Designing a minibinder against peptide deformylase

The surface our binder covers is a patch of loops, strands and helices on peptide deformylase from Sneathiella, where nonpolar side chains mix with polar ones and exposed backbone. The binding effects we discuss may be plausible, but they and the structures are computed, never measured.

Here is the target: MLNLPIILAPNPIFRQKASKVDSFDGALRQCIADMLETLYAHKGLGLAGNMVGVLKQIIVIDLQTDGKKDPLILINPHIVDASDETQIFTEASLSYPGIEAQVRRPKKIAVSYFDEMQTAQELTAEGFLATVIQHEMDYLDGRTYLDQLSRLKKDNLLRRYRKIRISVAPAGGE

And here is the starting binder: MRRRRISRELREEVVDRARYGGFAYLVDHGAGADPRPFDDHLRRTVREVLAENGRPDYPDVEELVREARSAVAAAIQ

Co-folded model of the target and the binder:
């Protein structure tokens, strides 16, 4: 298996919505495997297809509690319910290295999705898992965690990010 | 003189162990509005790993805690 390259911002892909997965075939299973390999290679907890140039509604998550791999695969996910109660976590993205922000999101969500075997699933997530799922689902909708912030906070962080990018080699992949 | 330094390998181990401890903490407790309990948990793990590796007196614990906290945030991806 080969790692998929993480796409660095700015890139128009972060404004693009992912397409629904229609075929649960070998190409999908290979894509999931490649996304998981990329997730683990970057020591991440979640990865959306958009981040690696796969404009399909695919999310891979592994919280790796206790250091054990236990991946969760969400295909064609959609939130069917979200709590009025909110929570705050610090979020960042491999696509925006060097910046982070505190983001407010619903504390509890219900998500409908398919697993890689095309089995219909429903998950009620609360706390950290809920934030990770919502973070990844933003990508599928052509958004990022920066879009959860006020315009002023977003603009300030993007200005800081542009300075960080200028101070490193423009070849990317650093 | 070099007692204030740790190897790159030890630094990476400390941050990696604290990162996993941070994931577990967030799963169990959330972050809440007050970051201090989460930071205290990270600090505990940092000190444990340093002590296990013969460096309980390493002075720059807060730098490692900040590094671990950023690594937890960056992992959400």
């Amino acid at each position: 298996m080969l790692n998929l390259p993480i796409i660095l911002a700015p890139n128009p892909i972060f404004r693009q919505k992912a397409s629904k997965v229609d075929s649960f075939d070998g190409a999908l299973r290979q894509c999931i495997a490649d996304m998981l390999e990329t997730l683990y290679a970057h020591k991440g907890l979640g990865l959306a297809g958009n981040m690696v140039g796969v404009l399909k509604q695919i999310i891979v998550i592994d919280l790796q509690t206790d250091g054990k791999k236990d991946p969760l695969i969400l295909i064609n996910p959609h939130i069917v319910d979200a709590s009025d109660e909110t929570q705050i976590f610090t979020e960042a993205s491999l696509s925006y290295p060097g910046i982070e922000a505190q983001v407010r999101r619903p504390k509890k969500i219900a998500v409908s999705y398919f697993d890689e075997m095309q089995t219909a699933q429903e998950l009620t997530a609360e706390g950290f898992l809920a934030t990770v799922i919502q973070h990844e689902m933003d990508y599928l909708d052509g958004r990022t965690y920066l879009d959860q912030l006020s315009r002023l906070k977003k603009d300030n962080l993007l200005r800081r990010y542009r300075k960080i990018r200028i101070s490193v080699a423009p070849a990317g992949g650093e | 003189m070099r007692r204030r330094r740790i190897s790159r390998e030890l630094r990476e181990e400390v941050v990696d162990r604290a990162r996993y401890g941070g994931f577990a903490y967030l799963v169990d407790h959330g972050a809440g509005a007050d970051p201090r309990p989460f930071d205290d948990h990270l600090r505990r793990t940092v000190r444990e790993v340093l002590a296990e590796n013969g460096r309980p007196d390493y002075p720059d614990v807060e730098e490692l805690v900040r590094e671990a906290r950023s690594a937890v945030a960056a992992a959400i991806q």

The binder meets the target through its first helix, the following loop and its C-terminal end. Each round mutates the template, meaning the best design so far, and mutations are always in the binder.

Round 1. We change I to A at position 76, in the tail. The isoleucine packs against target F128, V132 and H135, and its backbone hydrogen-bonds to target G46. On this prediction, the mutation would make binding far weaker. No reliable pose emerges, probably because a methyl group cannot fill this largely nonpolar pocket.

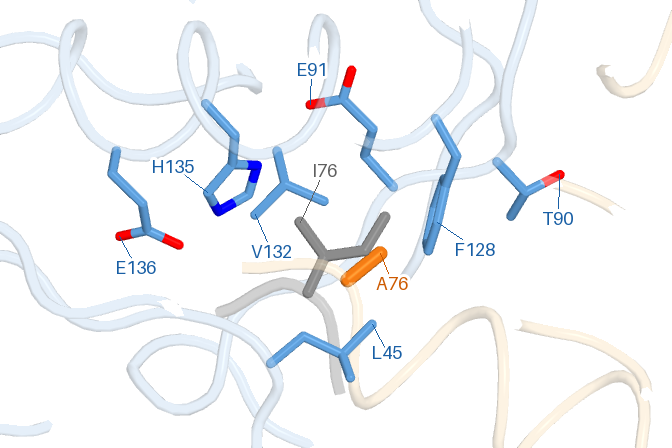
I to A at position 76 near target F128, V132 and H135, with the old side chain gray, the new one orange and the target blue. These views use one predicted model apiece and draw its polar contacts as dashes; a bond that most other predictions lack is treated as absent in the text.

Round 2. We change F to L at position 23, L to I at 26 and A to S at 74. In the first helix, F23 rests on target L45, and L26 on target F89 and F128; A74 grazes target A92. Mutant versus template: predicted far worse. Its placement is uncertain. Reshaping two nonpolar contacts may spoil the fit, though no mutation is isolated.

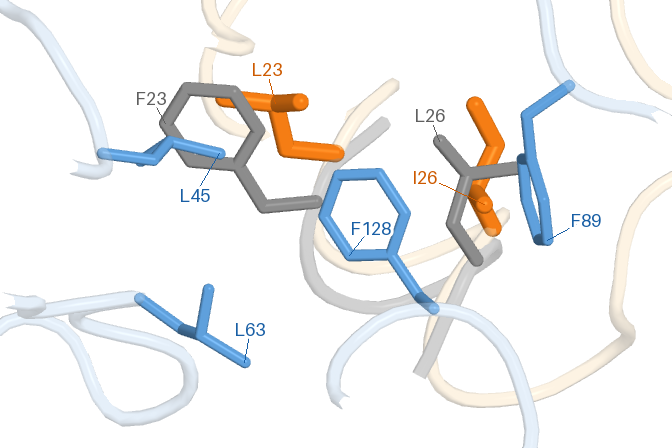
F to L at position 23 and L to I at 26, beside target L45, F89 and F128.

Round 3. We change Y to R at position 20, V to T at 27 and Q to Y at 77. The old residues touch target Q64, T65, and M51 with L94, respectively. Set against the template, the variant shows far superior predicted binding, and all three mutations carry forward. The pose shifts. R20 lies along target Q64, T65 and G67, while T27 hydrogen-bonds to the backbone of target L129. Y77 packs against target E91, F128, T131, V132 and H135, largely the pocket I76 held, and hydrogen-bonds to the backbone of target G46, T90 and A92. Binder F23 and L26 gain contacts with target F128, while D16 and R19 lose their bonds to target K43. Burying a ring plausibly helps, but the mutations share the credit.

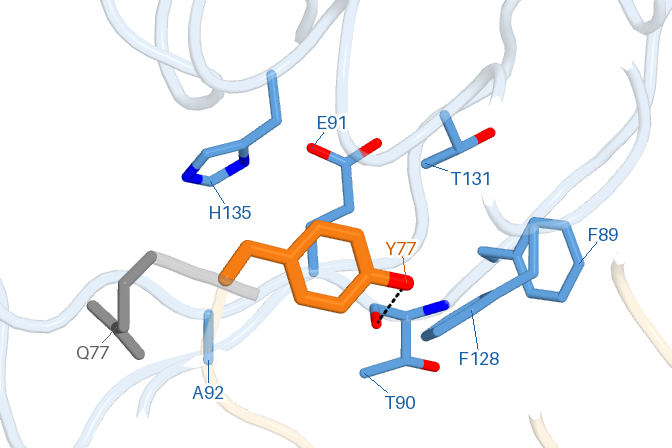
Q to Y at position 77, among target T90, E91, F128 and H135.

Round 4. We change R to I at position 20 and A to V at 31. R20 lines target Q64, T65 and G67, and A31, in the loop, touches target F89. Of the two designs, the better predicted binder is the template, by far. The variant has no dependable pose. Isoleucine may suit that polar loop poorly, or valine may sit awkwardly against the ring.

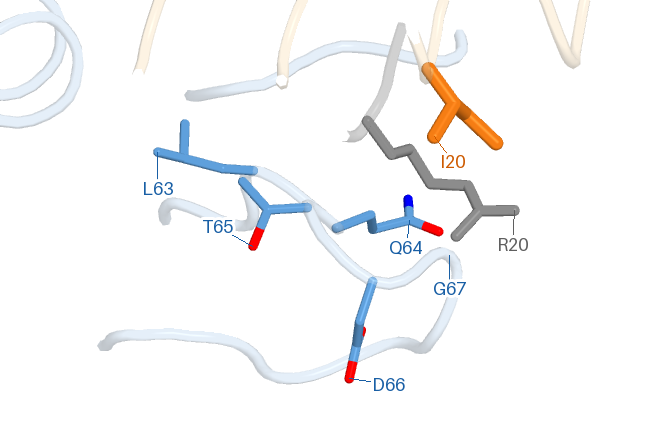
R to I at position 20, beside target Q64, T65 and G67.

Round 5. We change F to M at position 23, A to P at 24 and L to T at 26. F23 contacts target L45 and F128, A24 target T65, and L26 target F89 and F128. The computed consequence for complex formation is a large loss. No convincing complex forms. Proline may disrupt the helix, while the other mutations give up nonpolar surface.

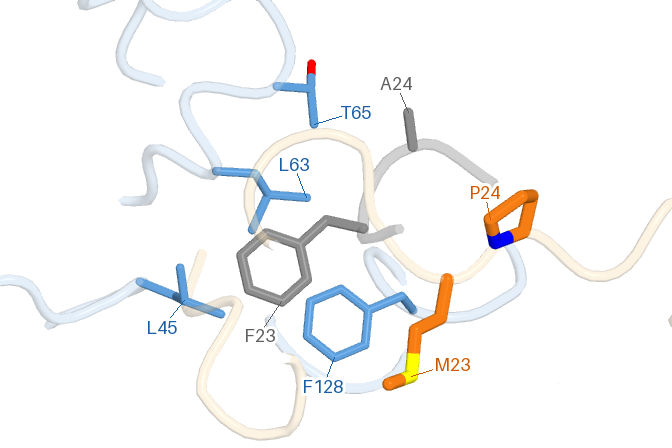
F to M at position 23 and A to P at 24, laid onto the template's pose near target L45, T65 and F128.

Round 6. We change A to V at position 73 and Y to W at 77. A73, in the third helix, brushes target T90 and E100; Y77 fills the pocket. This variant is predicted to bind far less tightly than the template. Its pose is unresolved. Tryptophan may be too large, although the valine could also contribute.

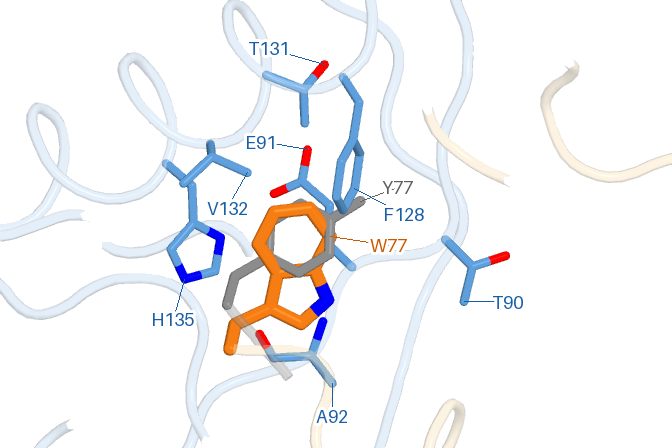
Y to W at position 77, near target T90, F128, V132 and H135.

Round 7. We change A to W at position 24, D to Q at 28 and Y to V at 77. A24 meets target T65, D28 skims target E126, and Y77 occupies the pocket. On this prediction, binding would be much weaker. The variant cannot be placed with confidence. Valine may underfill the pocket, and tryptophan may crowd target T65.

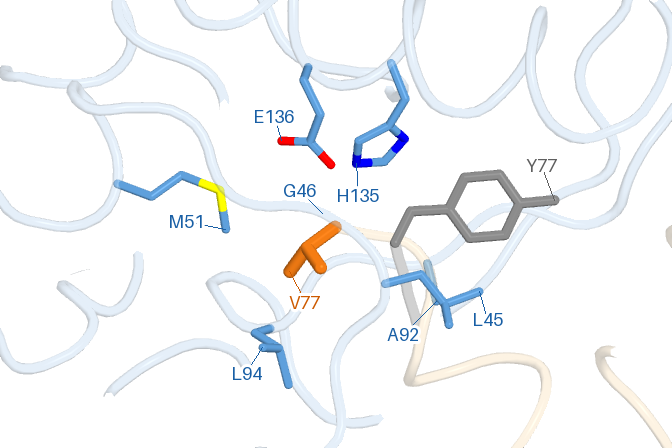
Y to V at position 77, with target L45, M51, L94 and H135.

Round 8. We change R to Q at position 20, D to K at 28 and Y to Q at 77. These residues lie at target Q64 to G67, near target E126, and in the pocket, respectively. Against the template, the prediction comes out far worse. The pose shifts, and neither Q20 nor K28 holds a lasting contact. Q77 returns to target M51 and L94. Bonds to target K43 reappear, but binder F23 and L26 lose contacts with target F128. The binder seems to slip back toward its starting arrangement, perhaps for want of the ring.

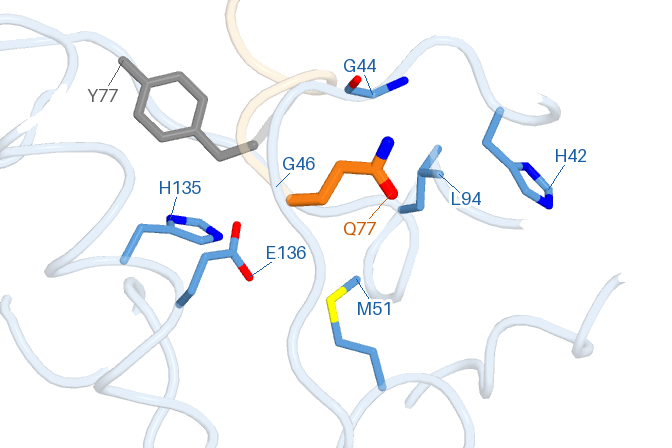
Y to Q at position 77, with target G44, M51, L94 and H135.

Round 9. We change L to Y at position 26 and Y to F at 77. L26 packs on target F89 and F128, while Y77 sits in the pocket, bonded to the backbone of target T90. Compared with the template, the variant's modelled binding is far inferior. No trustworthy pose results. A ring at 26 may crowd the target's phenylalanines, but this round cannot separate the mutations.

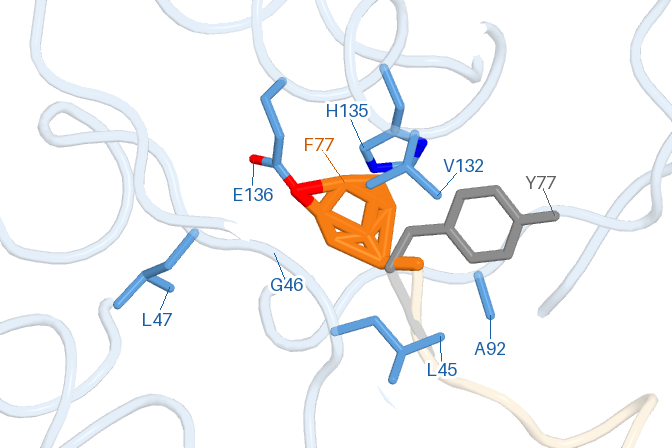
Y to F at position 77, near target L45, A92, V132 and H135.

Round 10. We change F to M at position 23, L to F at 26 and A to G at 73. F23 and L26 share target F128, and A73 is just within reach of target T90 and E100. Of the two designs, the template is predicted to bind far better. The variant finds no clear placement. Altered packing around target F128 is a possible cause, as is glycine loosening the third helix.

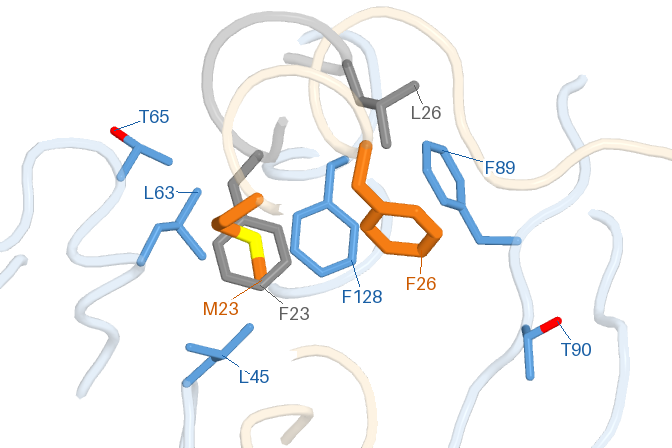
F to M at position 23 and L to F at 26, beside target L45, F89 and F128.

Round 11. We change I to K at position 76. Since the shift in round 3, the isoleucine lies on target A92, S93 and L94, its backbone bonded to target L45. The predicted consequence for complex formation is a gain, and K76 joins the template. Lysine keeps those contacts, while binder A75 and Y77 gain packing on target L45, and Y77's backbone bonds to target H135. Outside the pocket, lysine can presumably pack with its stem and leave its charge in water, letting the tail settle.

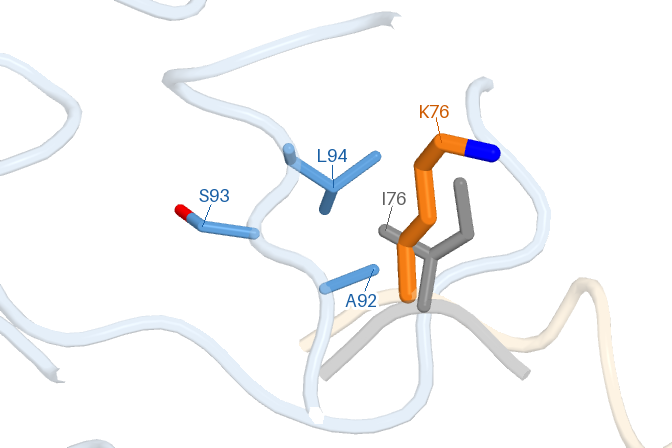
I to K at position 76, against target A92, S93 and L94.

Round 12. We change Y to F at position 77, this time alone. The tyrosine fills the pocket and hydrogen-bonds to the backbone of target T90. This variant is expected to bind about as tightly as the template, so Y77 stays. Phenylalanine loses that bond but keeps the packing, suggesting that the ring matters more than the hydroxyl. That points to position 26 in round 9, although the template then was different.

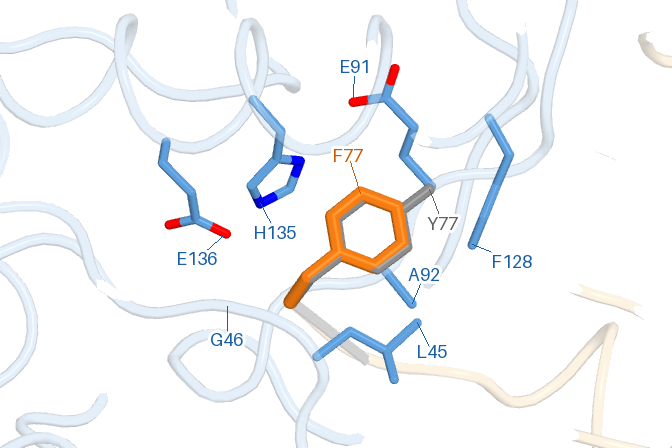
Y to F at position 77, among target L45, E91, F128 and H135.

Round 13. We change A to G at position 24 and A to P at 31. The alanines touch target T65 and F89, respectively. On this prediction, the pair would make binding stronger, and both carry forward. G24 only grazes target T65, P31 keeps the contact with target F89, and binder R19 regains its hydrogen bond to the backbone of target K43. Proline may stiffen the loop, or glycine may let the helix settle; we cannot tell which.

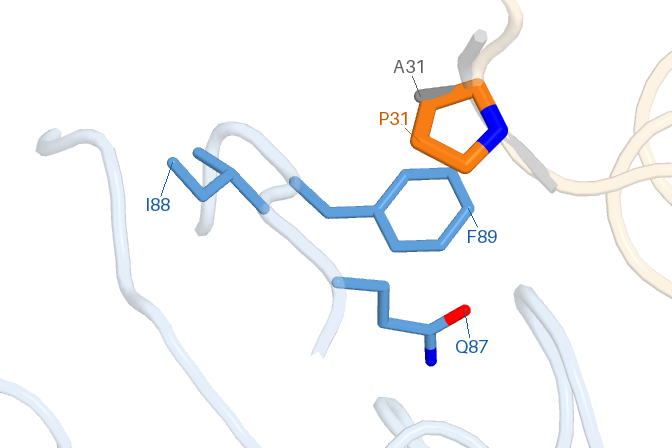
A to P at position 31, beside target Q87, I88 and F89.

Round 14. We change G to A at position 21, a helix residue that scarcely reaches target T65. Mutant versus template: predicted equivalent, so G21 stays. Alanine's contact is just as marginal, which probably explains the tolerance.

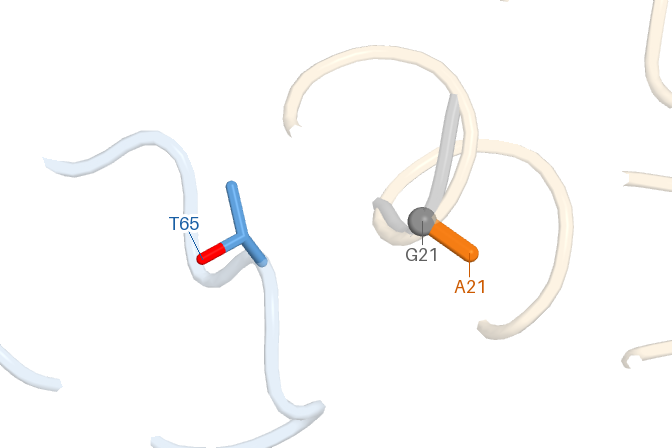
G to A at position 21, near target T65.

Round 15. We change L to M at position 26. The leucine packs on target F89 and F128, with a backbone hydrogen bond to the latter. Set against the template, the variant's computed binding is essentially indistinguishable, and L26 stays. Methionine preserves these contacts, presumably because it is flexible, nonpolar and similar in size.

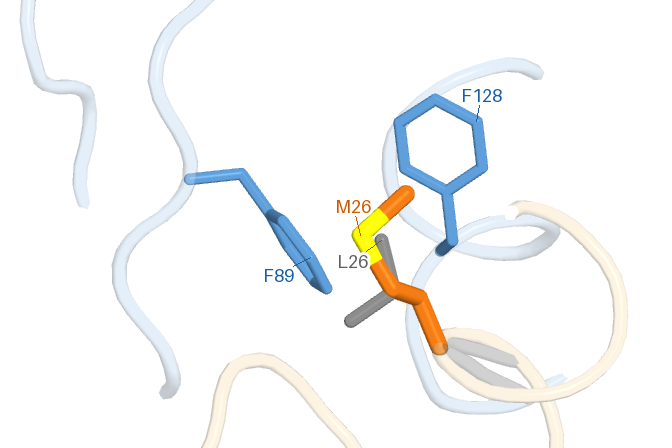
L to M at position 26, against target F89 and F128.

The best design is the one from round 13, predicted to bind far better than the start, with a confidently modelled interface. It carries R20, G24, T27, P31, K76 and Y77.

Its sequence is: MRRRRISRELREEVVDRARRGGFGYLTDHGPGADPRPFDDHLRRTVREVLAENGRPDYPDVEELVREARSAVAAAKY

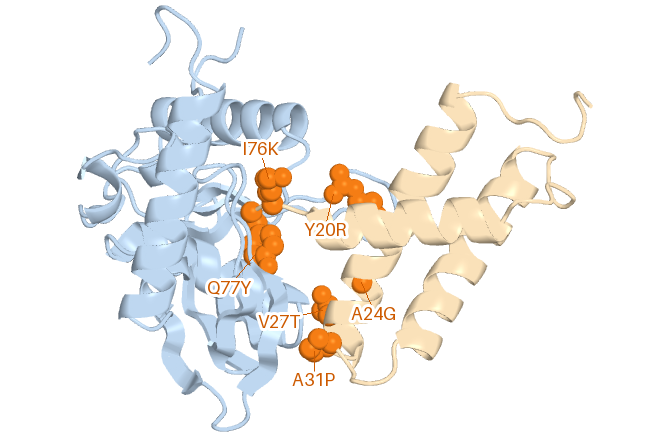
The final complex, with the target pale blue, the binder pale orange and side chains that differ from the start as orange spheres.

So what does this target want? The predictions favor a tyrosine or phenylalanine at binder position 77, in the pocket around target F128, V132 and H135, with the tail's backbone hydrogen-bonded to the target. Once that ring is in place, they prefer lysine to isoleucine at 76.

Along the first helix, they favor F23 with leucine or methionine at 26, packed around target L45, F89 and F128. Polar side chains at 19, 20 and 27 meet target K43, Q64 and T65, and the backbone of L129, respectively. G24 and P31 are favored as a pair.

They argue against leaving the pocket underfilled. More tentatively, since these mutations never come alone, they discourage tryptophan at 77, rings or beta-branched side chains at 26, proline or tryptophan at 24, and replacing F23 or R20.